Designing a minibinder against a bacterial DUF177 protein

The surface this binder covers on its target, a bacterial DUF177 domain-containing protein, includes a hydrophobic stretch of helix, the loop that follows it, and neighbouring loops rich in charged residues. The binder is a helical miniprotein of 84 residues. All structures and outcomes here are computed predictions of binding, and none comes from an experiment.

Target sequence: MKVRFGEIPDEGLRFEVHEDSWFPDRELKRTGPVSAIIFLKRSGTDRVLLEGEIKTTISFNCDRCLEHYTMQLDDSFKLDLEYATSSKLEPAEHEISPTEMDVIYLQEPVIDIFEILSQQVFLMIPEKHLCLELCRGLCPQCGANLNTETCDCKRELKSSPFAVLKKKKE

Starting binder sequence: NNFKRRKAELIIQMIRRFIRRERKNGLSEEMEELLLLLIEALRENPYRAAELVEDFYEAFKELEEVPEAVKEFLRRILRFFYRR

Each trial alters the template, meaning the best design so far, and is compared with it.

What happens when the starting binder takes R to K at position 6 and F to S at position 80? R6, in helix 1, lies against target F122 and forms a salt bridge with target E27, while F80, in helix 4, rests on target L123. The pair is predicted to strengthen binding and becomes the template. K6 keeps both contacts, and S80 only grazes target L123, I125 and P126. The binder also shifts, bringing its R17 against target Y105 and its R83 into a salt bridge with target D75. Losing the bulky ring may allow this, but the two changes are not tested separately here.

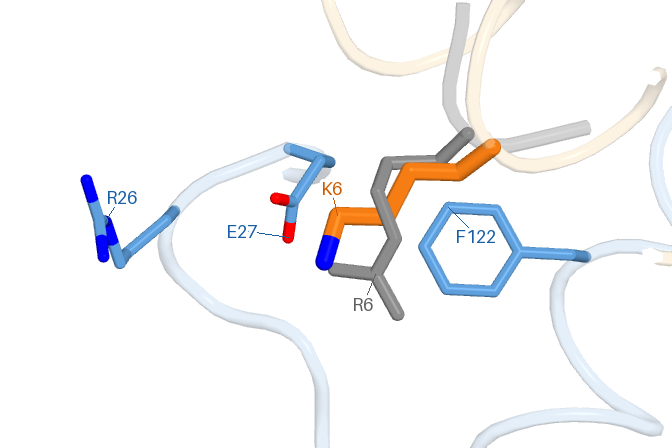
R to K at position 6 near target R26, E27 and F122, with the old side chain gray, the new one orange and target residues blue. Throughout, dashed lines are the polar contacts of just the one model drawn; a bond that most other predictions lack is treated as absent in the text.

What does K to I at position 7 do? This helix 1 lysine hydrogen bonds to the backbone of target F122 and I125. The variant is a far poorer predicted binder, with no reliable placement on the target. Isoleucine has no amino group to offer backbone carbonyls, so the change probably removes an anchor.

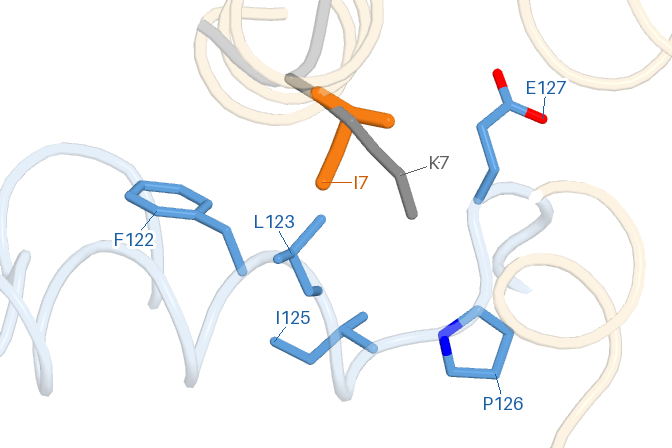
K to I at position 7, with target F122, L123 and I125.

How does R to I at position 21 fare? R21, further along helix 1, leans on V103 in a target strand. The modelled interaction gets weaker, and the template stays. I21 meets target Y105 instead, suggesting that a short, branched side chain cannot replace arginine's reach toward V103.

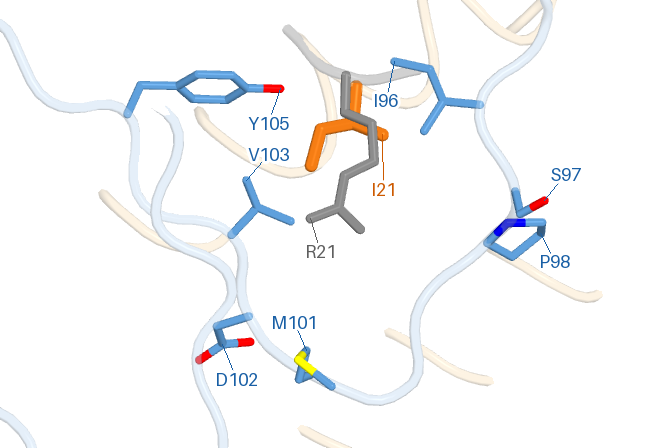
R to I at position 21, with target D102, V103 and Y105.

What follows from F to L at position 3 with Q to T at position 13? Both lie in helix 1, where F3 nestles among target L28, F122, I125, P126 and H129, and Q13 just brushes target Q119. Together they are expected to reduce affinity sharply, and no trustworthy complex emerges. Loss of the well-surrounded ring is a plausible cause, though T13 may contribute.

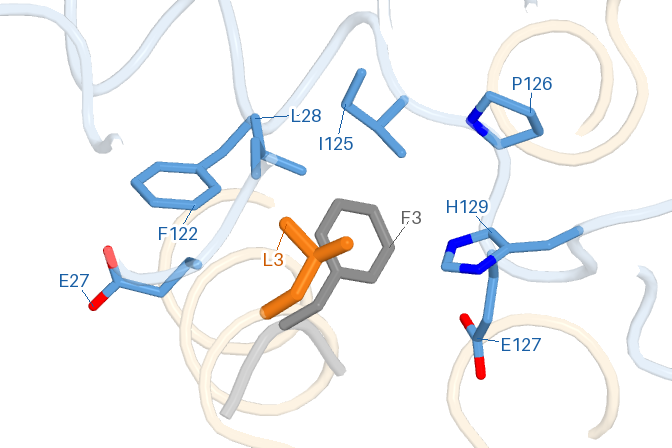
F to L at position 3, with target L28, F122, I125, P126 and H129.

What is the effect of R to G at position 83? This arginine, in the binder's tail, forms the salt bridge with target D75. The variant is predicted to bind much more tightly and becomes the template. G83 hardly meets target P126, but binder S80 now hydrogen bonds to the backbone of target L123. A smaller, more flexible tail may let helix 4 settle, which seems to matter more than the salt bridge.

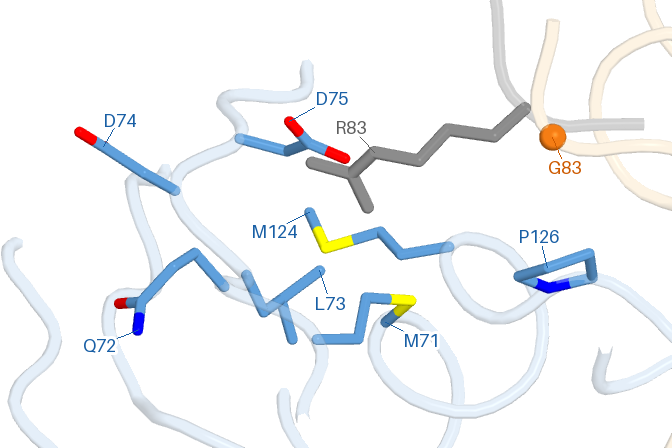
R to G at position 83, with target D75, M124 and P126.

What about N to R at position 2 with F to L at position 81? N2, in helix 1, touches and hydrogen bonds to target E27. F81, in helix 4, lies against target E127, and their backbones share a hydrogen bond. The modelled interaction gets much stronger, so both changes are carried forward. L81 keeps the backbone bond, binder A49 gains one to E127, and binder M14 reaches target D102, while binder K7 loses its nonpolar contact with target F122. Removing the ring may give the E127 region room. However, R2 sits near the like-charged target R26, so the contacts explain the gain only partly, and neither change can be credited alone.

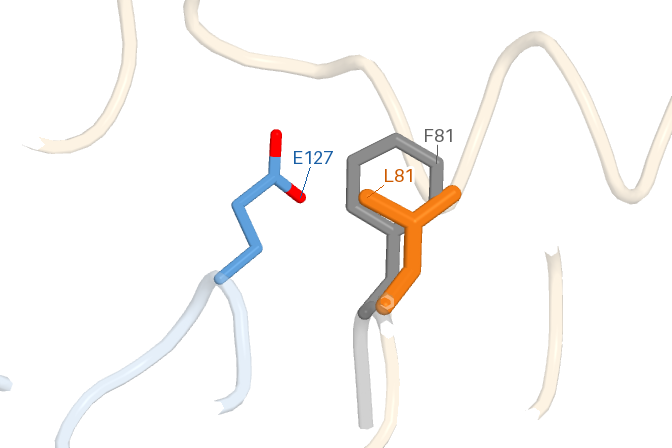
F to L at position 81, with target E127.

What comes of R to Y at position 48 and Y to H at position 82? R48, in a binder loop, skims target E127, and Y82, in helix 4, skims target P126. Predicted binding is essentially unchanged, and the template stays. The new residues make the same faint contacts, as might be expected at the rim of an interface.

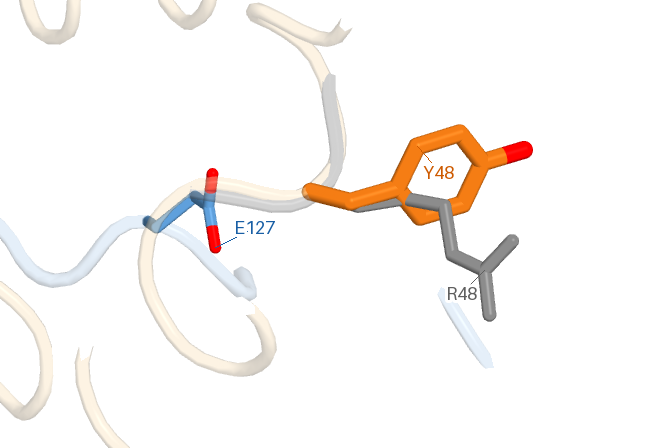
R to Y at position 48, with target E127.

How does the interface respond to L to I at position 10? This helix 1 leucine sits against Q119 and F122 on the target helix. Expected affinity stays about the same, so L10 remains. I10 keeps both contacts and adds target L123, while binder N25 meets target I96. Either similarly sized hydrophobic residue seems to fit, and extra contacts need not mean a better design.

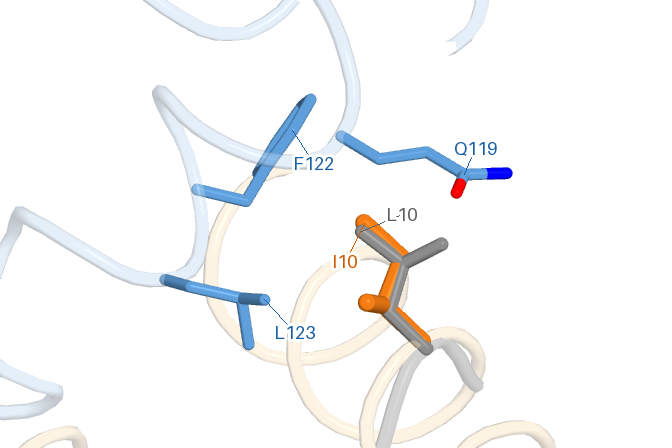
L to I at position 10, with target Q119, F122 and L123.

Where do K to Y at position 6 and S to V at position 80 lead? K6 now rests on target F122, and S80 hydrogen bonds to the backbone of target L123. The combination is predicted to weaken binding greatly. Y6 still meets F122, V80 and binder L10 press against L123, and binder M14 loses target D102. Valine cannot make serine's hydrogen bond, a likely cost, although Y6 may share the blame.

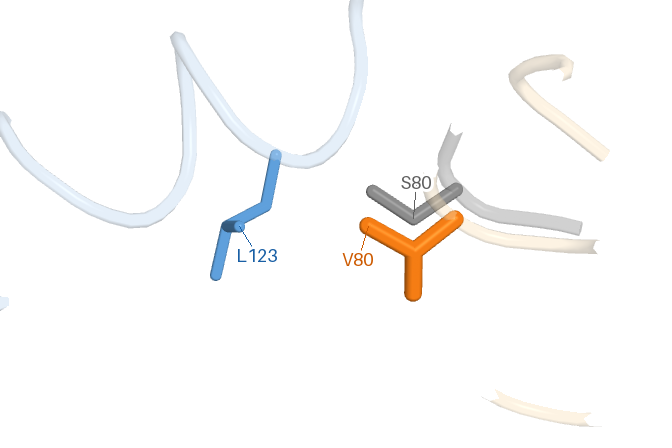
S to V at position 80, with target L123.

What does F to G at position 3 bring? F3 still occupies the site lined by target L28, F122, I125, P126 and H129. The result is a poorer predicted binder. G3 only grazes target E27 and F122. Binder K4 moves from target E127 to H129, binder K7 meets F122, and the backbone of binder R48 bonds to E127, apparently without making up for the ring. The loss is smaller than with L3 and T13 together, so side-chain size at position 3 cannot explain both results by itself.

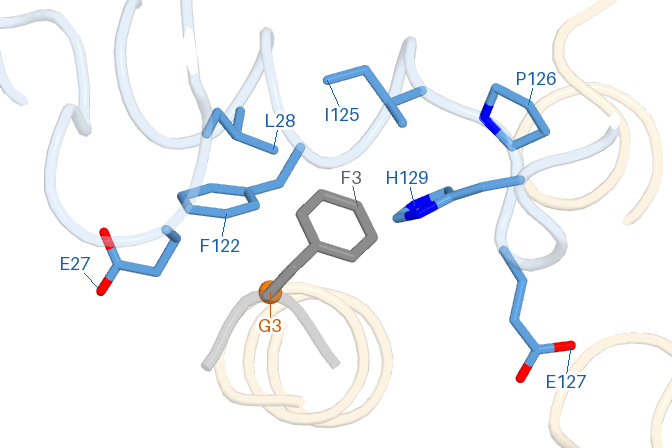
F to G at position 3, with target L28, F122, I125 and H129.

What happens with A to Y at position 49? A49, at the start of helix 3, hydrogen bonds through its backbone to target E127. The variant is predicted to bind far more weakly, and its position on the target is uncertain. That bond requires a close approach, which a large ring probably obstructs.

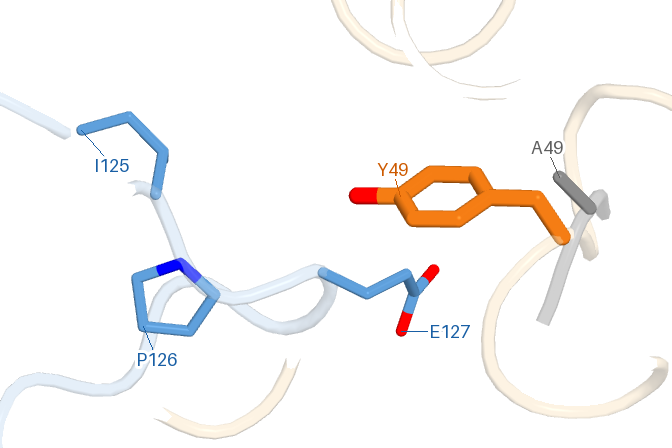
A to Y at position 49, with target I125, P126 and E127.

How do K to E at position 4 and R to K at position 76 play out? K4, in helix 1, forms a salt bridge with target D63 and lies along target E127, while R76, in helix 4, touches target E100. The modelled interaction gets much weaker. E4 puts a negative charge beside D63, and K76 finds a salt bridge with target D102. Repulsion at position 4 is the likelier cause, though it is not isolated.

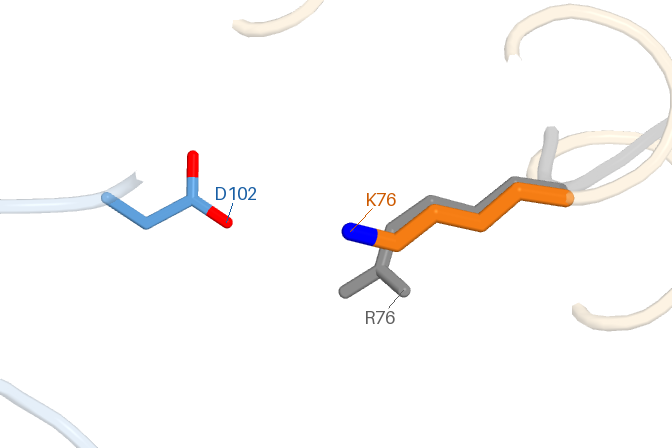
R to K at position 76, with target D102 and the old binder laid onto the new pose.

What does S to F at position 80 do by itself? It exchanges the serine bonded to the backbone of target L123 for the starting residue. This is expected to reduce affinity severely. F80 rests on L123 without the hydrogen bond, and binder M14 loses target D102, just as with V80. In this template, a small polar group seems to suit the spot better than a hydrophobic one.

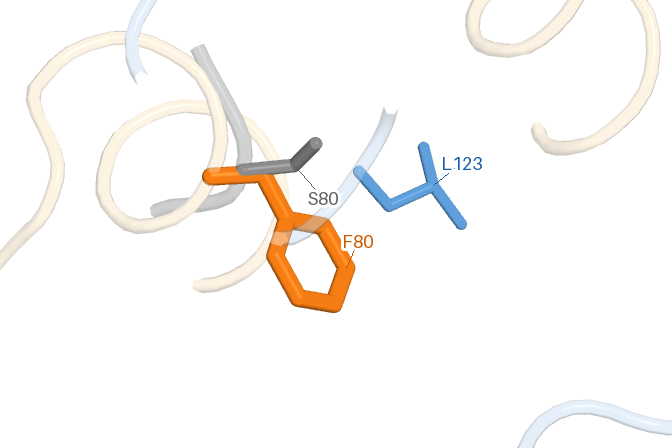
S to F at position 80, with target L123.

And what of E to K at position 72 with S to N at position 80? E72, in helix 4, has no lasting target contact, while S80 holds its bond to target L123. The pair is predicted to weaken binding, and the template stays. K72 brushes target T99, binder K7 meets target E127, and N80 only skims target L123, I125 and P126. Asparagine is polar yet misses the bond, so serine's length may matter too, though K72 could also play a part.

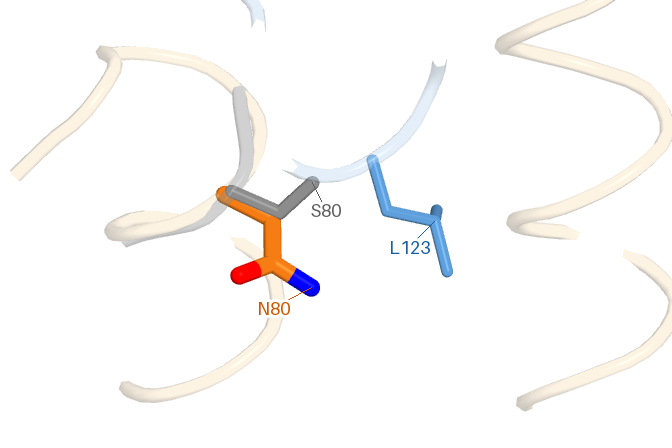
S to N at position 80, with target L123.

What results from L to W at position 10 with L to T at position 81? L10 contacts target Q119 and F122, and L81 shares a backbone bond with target E127. This variant is a much poorer predicted binder. W10 extends to target E115 and T81 keeps the bond, but the binder shifts. Its K7 and R17 lose hydrogen bonds to the backbone of target L123 and V103, respectively, and its M14 leaves target D102. New contacts with target F122, Y105 and D102 from other binder residues do not appear to compensate. Tryptophan may wedge helix 1 out of place, although T81 cannot be excluded.

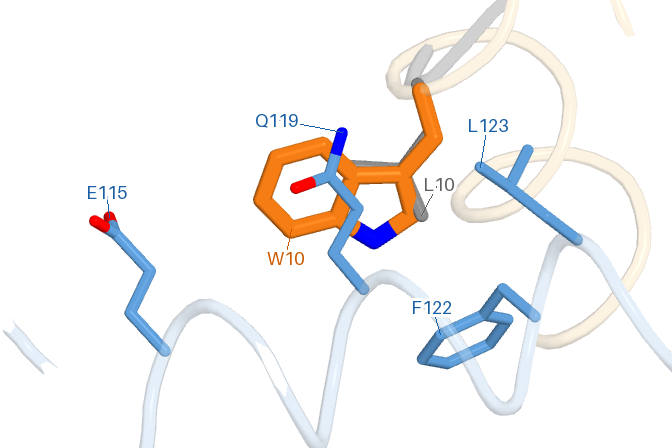
L to W at position 10, with target E115, Q119, F122 and L123.

The best design overall carries N to R at position 2, R to K at position 6, F to S at position 80, F to L at position 81 and R to G at position 83. It is predicted to bind far more tightly than the starting binder, and its interface is modelled with confidence.

Final binder sequence: NRFKRKKAELIIQMIRRFIRRERKNGLSEEMEELLLLLIEALRENPYRAAELVEDFYEAFKELEEVPEAVKEFLRRILRSLYGR

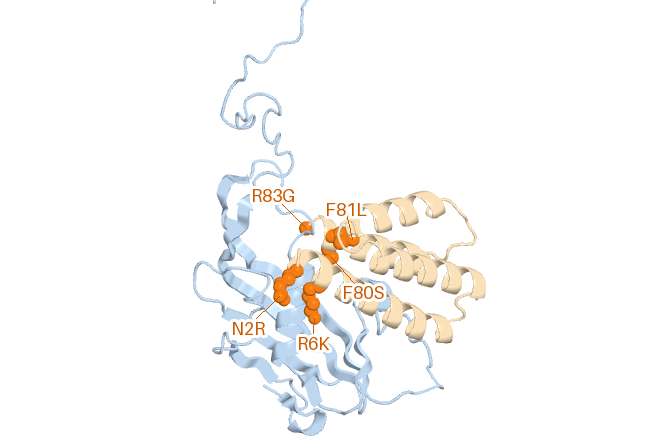
The whole final complex, with the target pale blue, the binder pale orange and the side chains that differ from the start shown as orange spheres.

The predictions favor a binder that grips the target from F122 to E127, largely through hydrogen bonds involving backbone atoms. On the binder, that means lysine at position 7 for the backbone of target F122, L123 and I125, serine at 80 for that of L123, and a small residue at 49, whose backbone joins those of 50 and 81 in holding target E127. They also favor phenylalanine at 3 for the hydrophobic site, leucine or isoleucine at 10, arginine at 21 and glycine at 83. Positive side chains at 4 and 17 complement target D63 and D102, although neither is tested alone.

The changes the predictions argue against are bulk at binder position 49, hydrophobic residues at 7 or 80, and a return to arginine at 83. On evidence from paired changes only, a negative charge at 4 and a large ring at 10 also look best avoided.